A minibinder against the Gifsy-2 ATP-binding sugar transporter

A surface that mixes oily side chains with charged ones poses a double problem: a partner must cover the first without stripping the second of water and leaving them unpaired. The target here, the ATP-binding sugar transporter Gifsy-2, presented such a surface across a helix and its neighbouring strands and loops. All structures and outcomes were computed, and none was measured.

Target sequence: MANAFDALAARMDAVTTARFGREVVINGTVFTGVESHFLPEMGPVSGDGLSVVVFSPDYRPHRNHQVVYQGESYIVTRHQMFNGKPQIWLE

Starting binder, 69 residues: SPESEEREERIIRIIDRLLDALEAGEITIREFVRELKRLEDILEAYGMSERLTNLIEQFISIKGYIDDQ

In silico complex, binder last:
Amino acid sequence: MANAFDALAARMDAVTTARFGREVVINGTVFTGVESHFLPEMGPVSGDGLSVVVFSPDYRPHRNHQVVYQGESYIVTRHQMFNGKPQIWLE
Amino acid sequence: SPESEEREERIIRIIDRLLDALEAGEITIREFVRELKRLEDILEAYGMSERLTNLIEQFISIKGYIDDQ
Repeated sequence: MANAFDALAARMDAVTTARFGREVVINGTVFTGVESHFLPEMGPVSGDGLSVVVFSPDYRPHRNHQVVYQGESYIVTRHQMFNGKPQIWLE
Repeated sequence: SPESEEREERIIRIIDRLLDALEAGEITIREFVRELKRLEDILEAYGMSERLTNLIEQFISIKGYIDDQ
């Protein structure tokens, strides 16, 4: 018994990951992530903000996790939950 | 409320039809995003469904598309 909203959310997630998903490796574990312009309520601090929404319920975000994304190495500097998914900022 | 739930379900059906059109190749991702932005404006103007607004925001916030709206 899935309600209509949950069904739509799952369908939207599937389209999102299929079209925009990229590999993101965090502490050596491979996840699927999608770059997002969704800014915290405090607004943008710089034009270089890079955030990734991780489409995996198994990832538990923490500051200073080591990330490889698109061939570059980063550290998680902040995180929050976004529609039930971890969102991480990379620097 | 029953009225709020009914309105939410109507918006959900509209988005489902837009997804059908997108998957069938009848509209582009840019056209899909344009329609989602219109629906978001409606939701915000009427103070409707925060969860639908958040779901729409998730999609239209994706950096990976260019939209010439």

Each design was made from the parent, the best binder so far, and compared with it.

The first design put glutamate in place of Leu19, which lay against target Arg11 and Met12, and tyrosine in place of Ile29, which touched target Arg19 and Phe20. It ranked far worse. Glutamate paired with Arg11 but left Met12, and tyrosine left Phe20. A new salt bridge apparently could not repay the lost nonpolar contact.

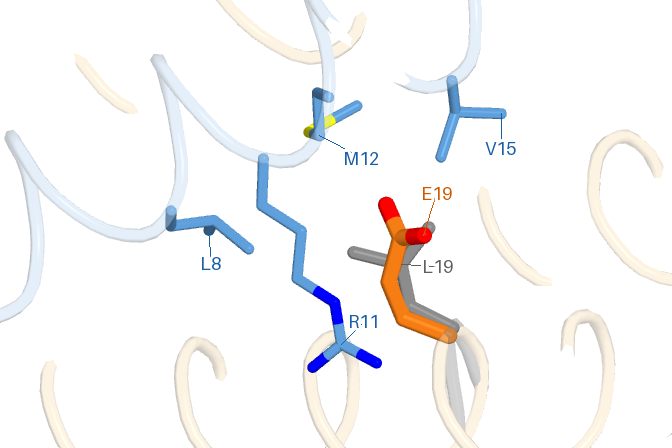
Glutamate (orange) in place of Leu19 (gray), with target Leu8, Arg11, Met12 and Val15 (blue). These views use one predicted model apiece and draw its polar contacts as dashes; the text counts only contacts that most of the models share.

Serine in place of Asp20 and arginine in place of Glu23 changed two acids that formed salt bridges with target Arg11. Binding was predicted to be worse. Both new residues only grazed Arg11, and binder Asp16 lost its backbone hydrogen bond to it, suggesting that this arginine needed negative charge nearby.

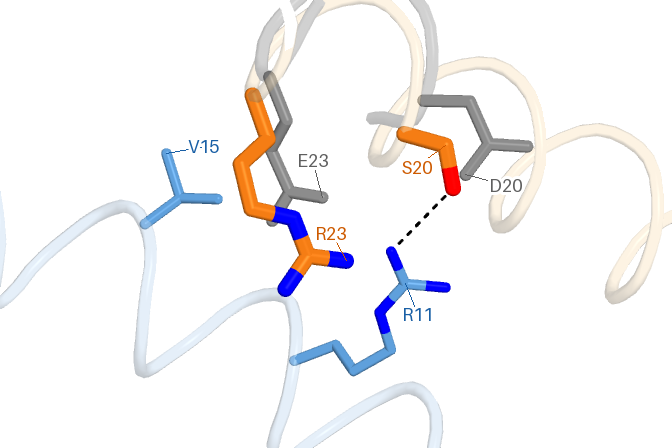
Serine in place of Asp20 and arginine in place of Glu23, with target Arg11 and Val15.

Next came glutamate in place of Gln58 and leucine in place of Lys63. The glutamine had hydrogen-bonded to target Asp13, Asn83 and Lys85, while the lysine held target Glu35 by backbone and charge. This design ranked far worse. Glutamate paired with Lys85 but sat near the like charge of Asp13, and leucine turned to target Phe20. Backbone bonds to target Glu35, His37 and Asn83 disappeared, so the polar network seemed broadly disturbed.

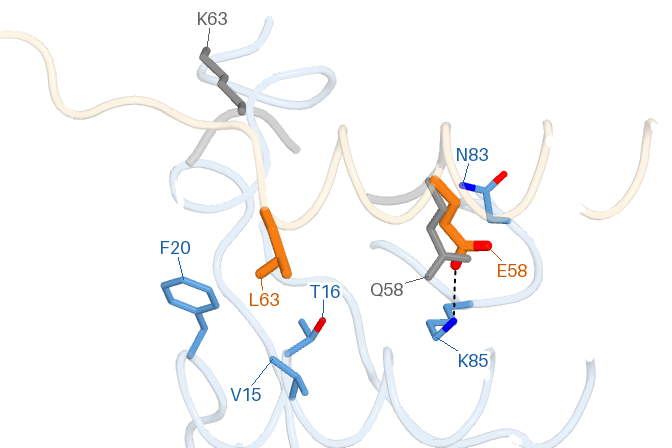
Glutamate in place of Gln58 and leucine in place of Lys63, the old binder overlaid on the new pose, with target Phe20, Asn83 and Lys85.

Phenylalanine went in place of Asp16, a first-helix partner of target Arg11, and isoleucine in place of Glu57, which skimmed target Phe38 and Phe82 from the third helix. The pair was expected to help, and this design became the parent. The ring lay across target Ala7, Leu8 and Arg11, while isoleucine settled against Phe38. Added nonpolar burial, from either swap or both, probably outweighed the lost polar bonds, with binder Asp20 and Glu23 still available to Arg11.

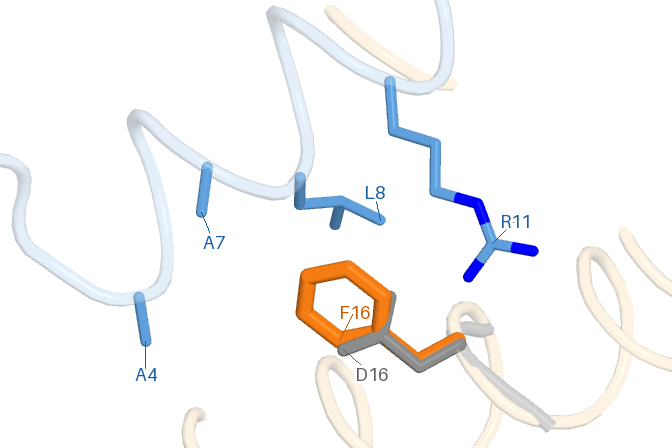
Phenylalanine in place of Asp16, with target Ala4, Ala7, Leu8 and Arg11.

Valine in place of Arg51 and isoleucine in place of Leu52 altered two third-helix neighbours of target Phe5. The design was predicted to bind far worse. Both still touched Phe5, though binder Ile29 lost target Phe20. Side chains branched next to the backbone suit helices less well, which may have mattered.

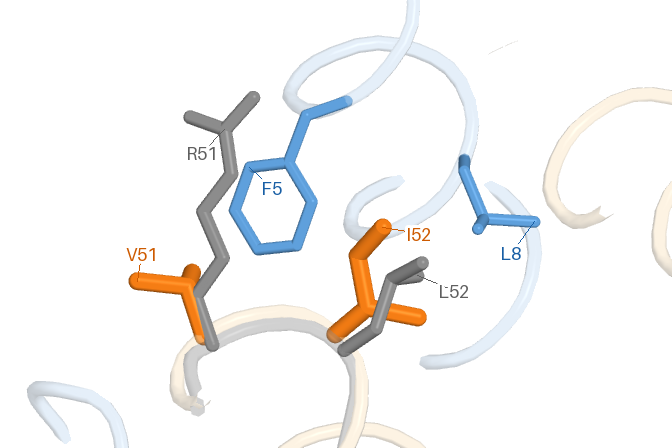
Valine in place of Arg51 and isoleucine in place of Leu52, with target Phe5.

Lysine in place of Arg51, beside target Phe5, was combined with threonine in place of Asp68, a loop residue without a lasting contact. This ranked worse. Lysine kept Phe5, but binder Gln58 lost its bond to target Lys85, and binder Lys63 its salt bridge to target Glu35. How either swap might cause those losses was unclear.

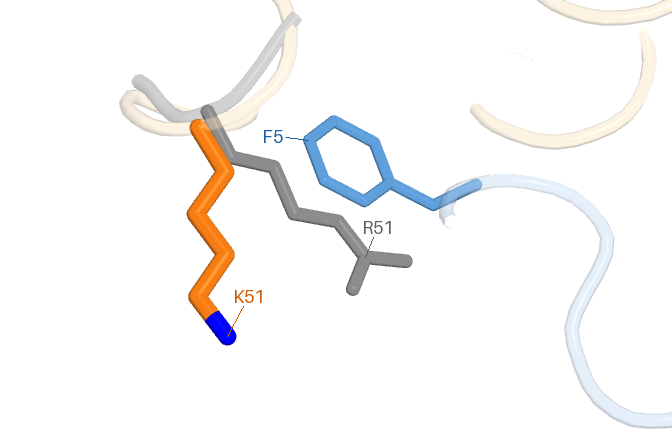
Lysine in place of Arg51, with target Phe5.

Another design had valine in place of Leu22, which leaned on target Arg19, and alanine in place of Arg51, against target Phe5. The swaps were expected to hurt. Alanine still met Phe5, but valine scarcely reached Arg19, so the shorter side chains presumably covered less of the target.

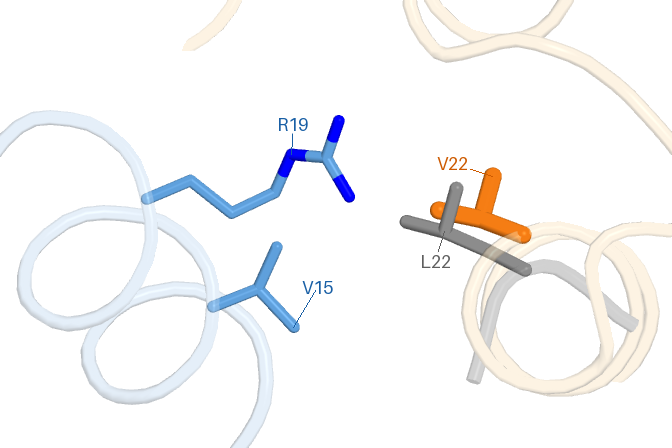
Valine in place of Leu22, with target Val15 and Arg19.

Methionine in place of Phe16 and phenylalanine in place of Leu19 reworked the face covering target Ala7, Leu8, Arg11, Met12 and Val15. The result ranked far worse. Local contacts survived and even grew, but the binder's third helix lost contacts with target Phe5, Phe38 and Asp13. The bulkier residue at 19 may have shifted the binder, although neither swap was tested alone.

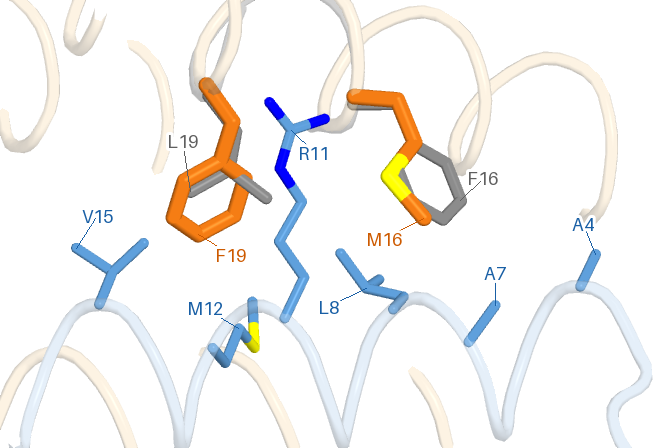
Methionine in place of Phe16 and phenylalanine in place of Leu19, with target Ala7, Leu8, Arg11, Met12 and Val15.

The residues against target Phe5 changed again, with lysine in place of Arg51 and phenylalanine in place of Leu52. Predicted binding was worse. Both remained on Phe5, and the contacts did not explain the decline.

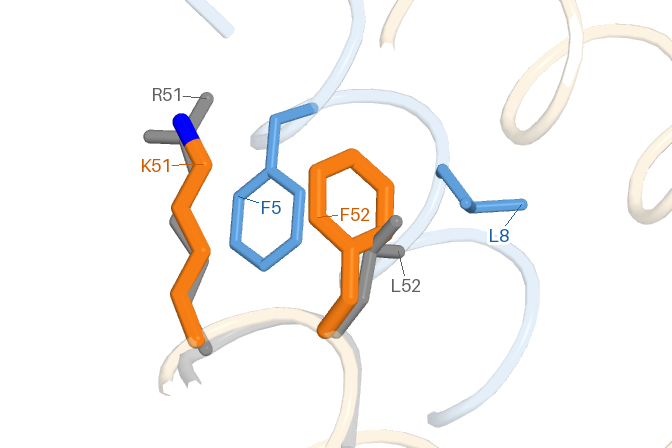
Lysine in place of Arg51 and phenylalanine in place of Leu52, with target Phe5 and Leu8.

Aspartate was put in place of Leu55, which nestled among target Phe5, Leu8, Ala9 and Met12, and phenylalanine in place of Ile57, on target Phe38. This was expected to hurt greatly. The ring kept Phe38, but aspartate abandoned the whole oily cluster for a hydrogen bond to target Asn83. Losing that packing was the likelier cause, since a carboxylate is costly to bury among nonpolar groups.

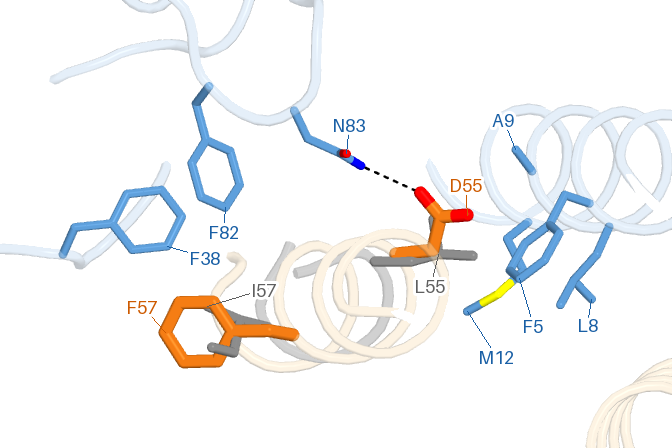
Aspartate in place of Leu55 and phenylalanine in place of Ile57, with target Phe5, Leu8, Met12, Phe38 and Asn83.

Serine in place of Pro2 and lysine in place of Glu44 involved residues with no persistent hold on the target. The ranking was essentially unchanged, and the parent stayed. Neither new residue engaged the target, which probably explained the indifference.

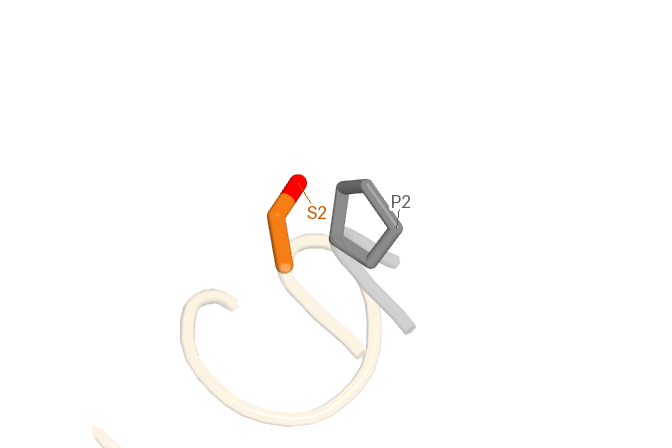
Serine in place of Pro2, with no target residue near enough to show.

Methionine in place of Leu52, on target Phe5, accompanied isoleucine in place of Leu55, on target Phe5, Leu8, Ala9 and Met12. The design ranked worse. Methionine added Leu8, but isoleucine kept only Ala9 and Met12, and binder Ile62 lost target Thr16. Together the new shapes seemed to fit less closely.

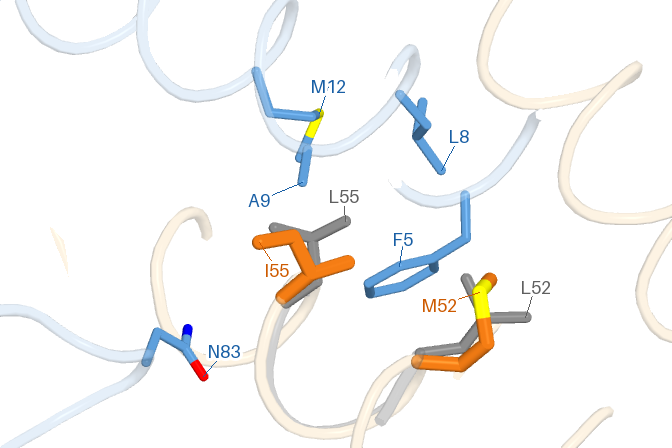
Methionine in place of Leu52 and isoleucine in place of Leu55, with target Phe5, Leu8, Ala9 and Met12.

With valine in place of Phe16, which spanned target Ala7, Leu8 and Arg11, and tyrosine in place of Arg51, on target Phe5, the binder was predicted to bind worse. Tyrosine retained Phe5, whereas valine merely brushed Leu8 and Arg11 and was probably too short for that patch.

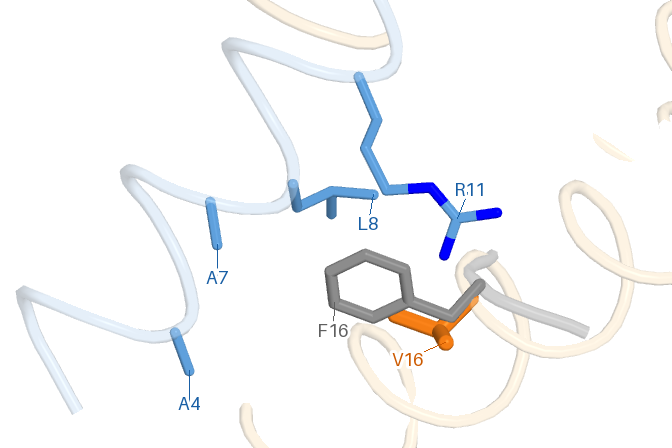
Valine in place of Phe16, with target Ala7, Leu8 and Arg11.

Alanine went in place of Asp20, paired with target Arg11, and aspartate in place of Asn54, which made a backbone hydrogen bond to target Asn83. The combination was expected to hurt. The backbone bond persisted but the salt bridge vanished, again suggesting the value of an acid at 20, although the new charge at 54 could have contributed.

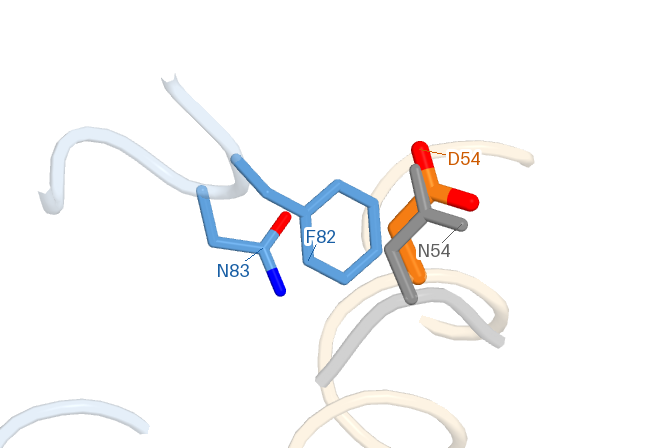
Aspartate in place of Asn54, with target Phe82 and Asn83.

In the binder's tail, tryptophan was put in place of Tyr65, which rested on target Phe20, and glutamate in place of Ile66, which had no regular partner. This design was predicted to bind better and became the parent. Tryptophan stayed on Phe20, glutamate remained free, and binder Asp68 gained a salt bridge to target Arg19. A broader ring or a more water-friendly neighbour may have settled the tail.

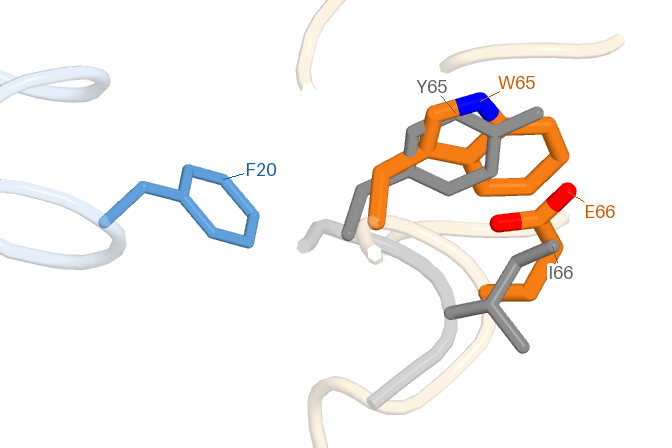
Tryptophan in place of Tyr65 and glutamate in place of Ile66, with target Phe20.

Tyrosine in place of Phe16, over target Ala7, Leu8 and Arg11, came with tryptophan in place of Gln58, the partner of target Asp13, Asn83 and Lys85. The design ranked far worse. Tyrosine kept the packing and added hydrogen bonds to the target backbone. Tryptophan reached target Val34, Ser36, Val53, Phe55 and Phe82 but made none of glutamine's hydrogen bonds, plausibly leaving polar groups covered and unpaired.

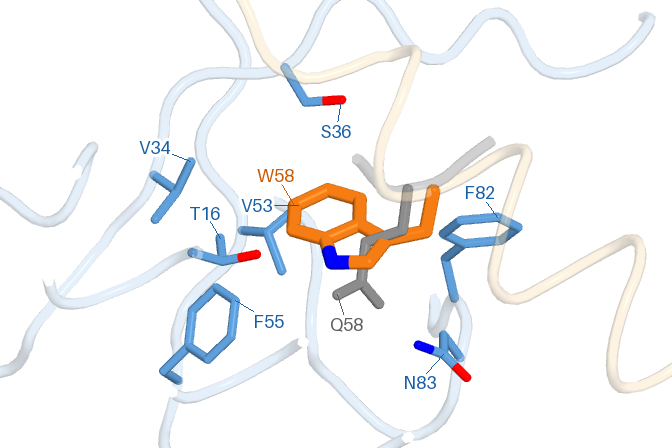
Tryptophan in place of Gln58, with target Val34, Ser36, Val53, Phe55 and Phe82.

Glutamine in place of Glu9, which lacked a stable contact, and lysine in place of Arg51, on target Phe5, left predicted binding about the same and were not kept. Glutamine grazed target Ala4 and lysine held Phe5. The earlier declines with this lysine may therefore have owed more to its companion swaps.

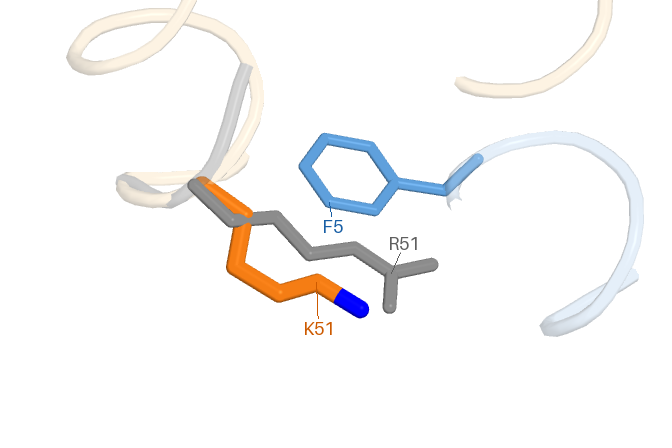
Lysine in place of Arg51, beside target Phe5.

Leucine in place of Met48, a loop residue off the interface, was paired with isoleucine in place of Leu55, amid target Phe5, Leu8, Ala9 and Met12. The design ranked about level with the parent, which was retained. Isoleucine lost Leu8 but this time kept Phe5, and binder Phe32 met Met12, perhaps explaining the tolerance.

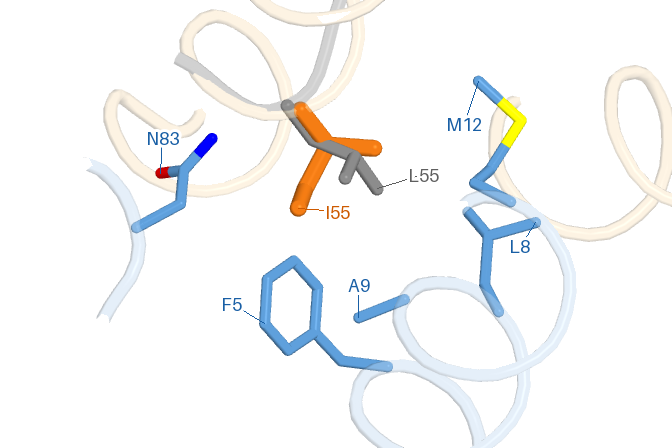
Isoleucine in place of Leu55, with target Phe5, Leu8, Ala9 and Met12.

Glutamine in place of the unengaged Glu9 returned alongside valine in place of Ile62, which touched target Thr16, Phe20 and Val34. The swaps were expected to make little difference and were not adopted. Valine lost Thr16, and binder Ile29 slipped off Phe20, but valine's remaining hold on Phe20 and Val34 apparently sufficed.

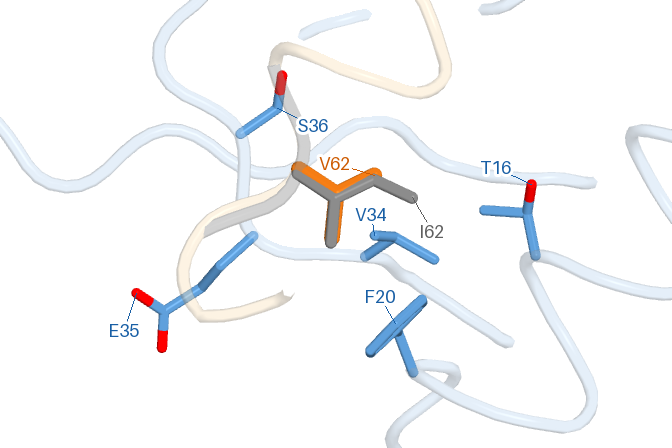
Valine in place of Ile62, with target Thr16, Phe20 and Val34.

The best design overall carried phenylalanine in place of Asp16, isoleucine in place of Glu57, tryptophan in place of Tyr65 and glutamate in place of Ile66. It ranked better than the start, and its interface was predicted with confidence.

Final binder: SPESEEREERIIRIIFRLLDALEAGEITIREFVRELKRLEDILEAYGMSERLTNLIIQFISIKGWEDDQ

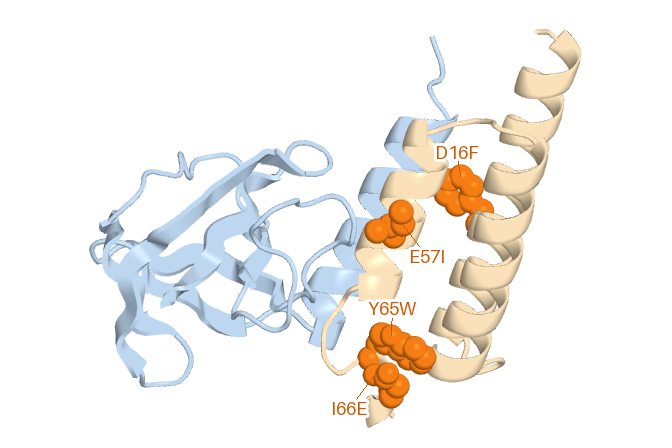
The final complex, with the target pale blue, the binder pale orange and the changed side chains as orange spheres.

The predictions favored a nonpolar cover for the target helix, built from binder Ile12, Ile15, Phe16, Leu19, Leu52, Leu55 and Phe59, with aliphatic residues at 29 and 62 and a broad ring at 65 around target Phe20. They also favored matched polar partners: acids at 20 and 23 for target Arg11, aspartate at 68 for target Arg19, glutamine at 58 for target Asp13, Asn83 and Lys85, and backbone pairing from 61 and 63 to target His37 and Glu35. Because swaps came in pairs, these individual preferences remained inferences. Designs were disfavored when they put charge at 19 or 55, shortened 16 or 22 to valine, replaced Leu52, removed the acid at 20, or traded the hydrogen bonds of Gln58 for charge or bulk.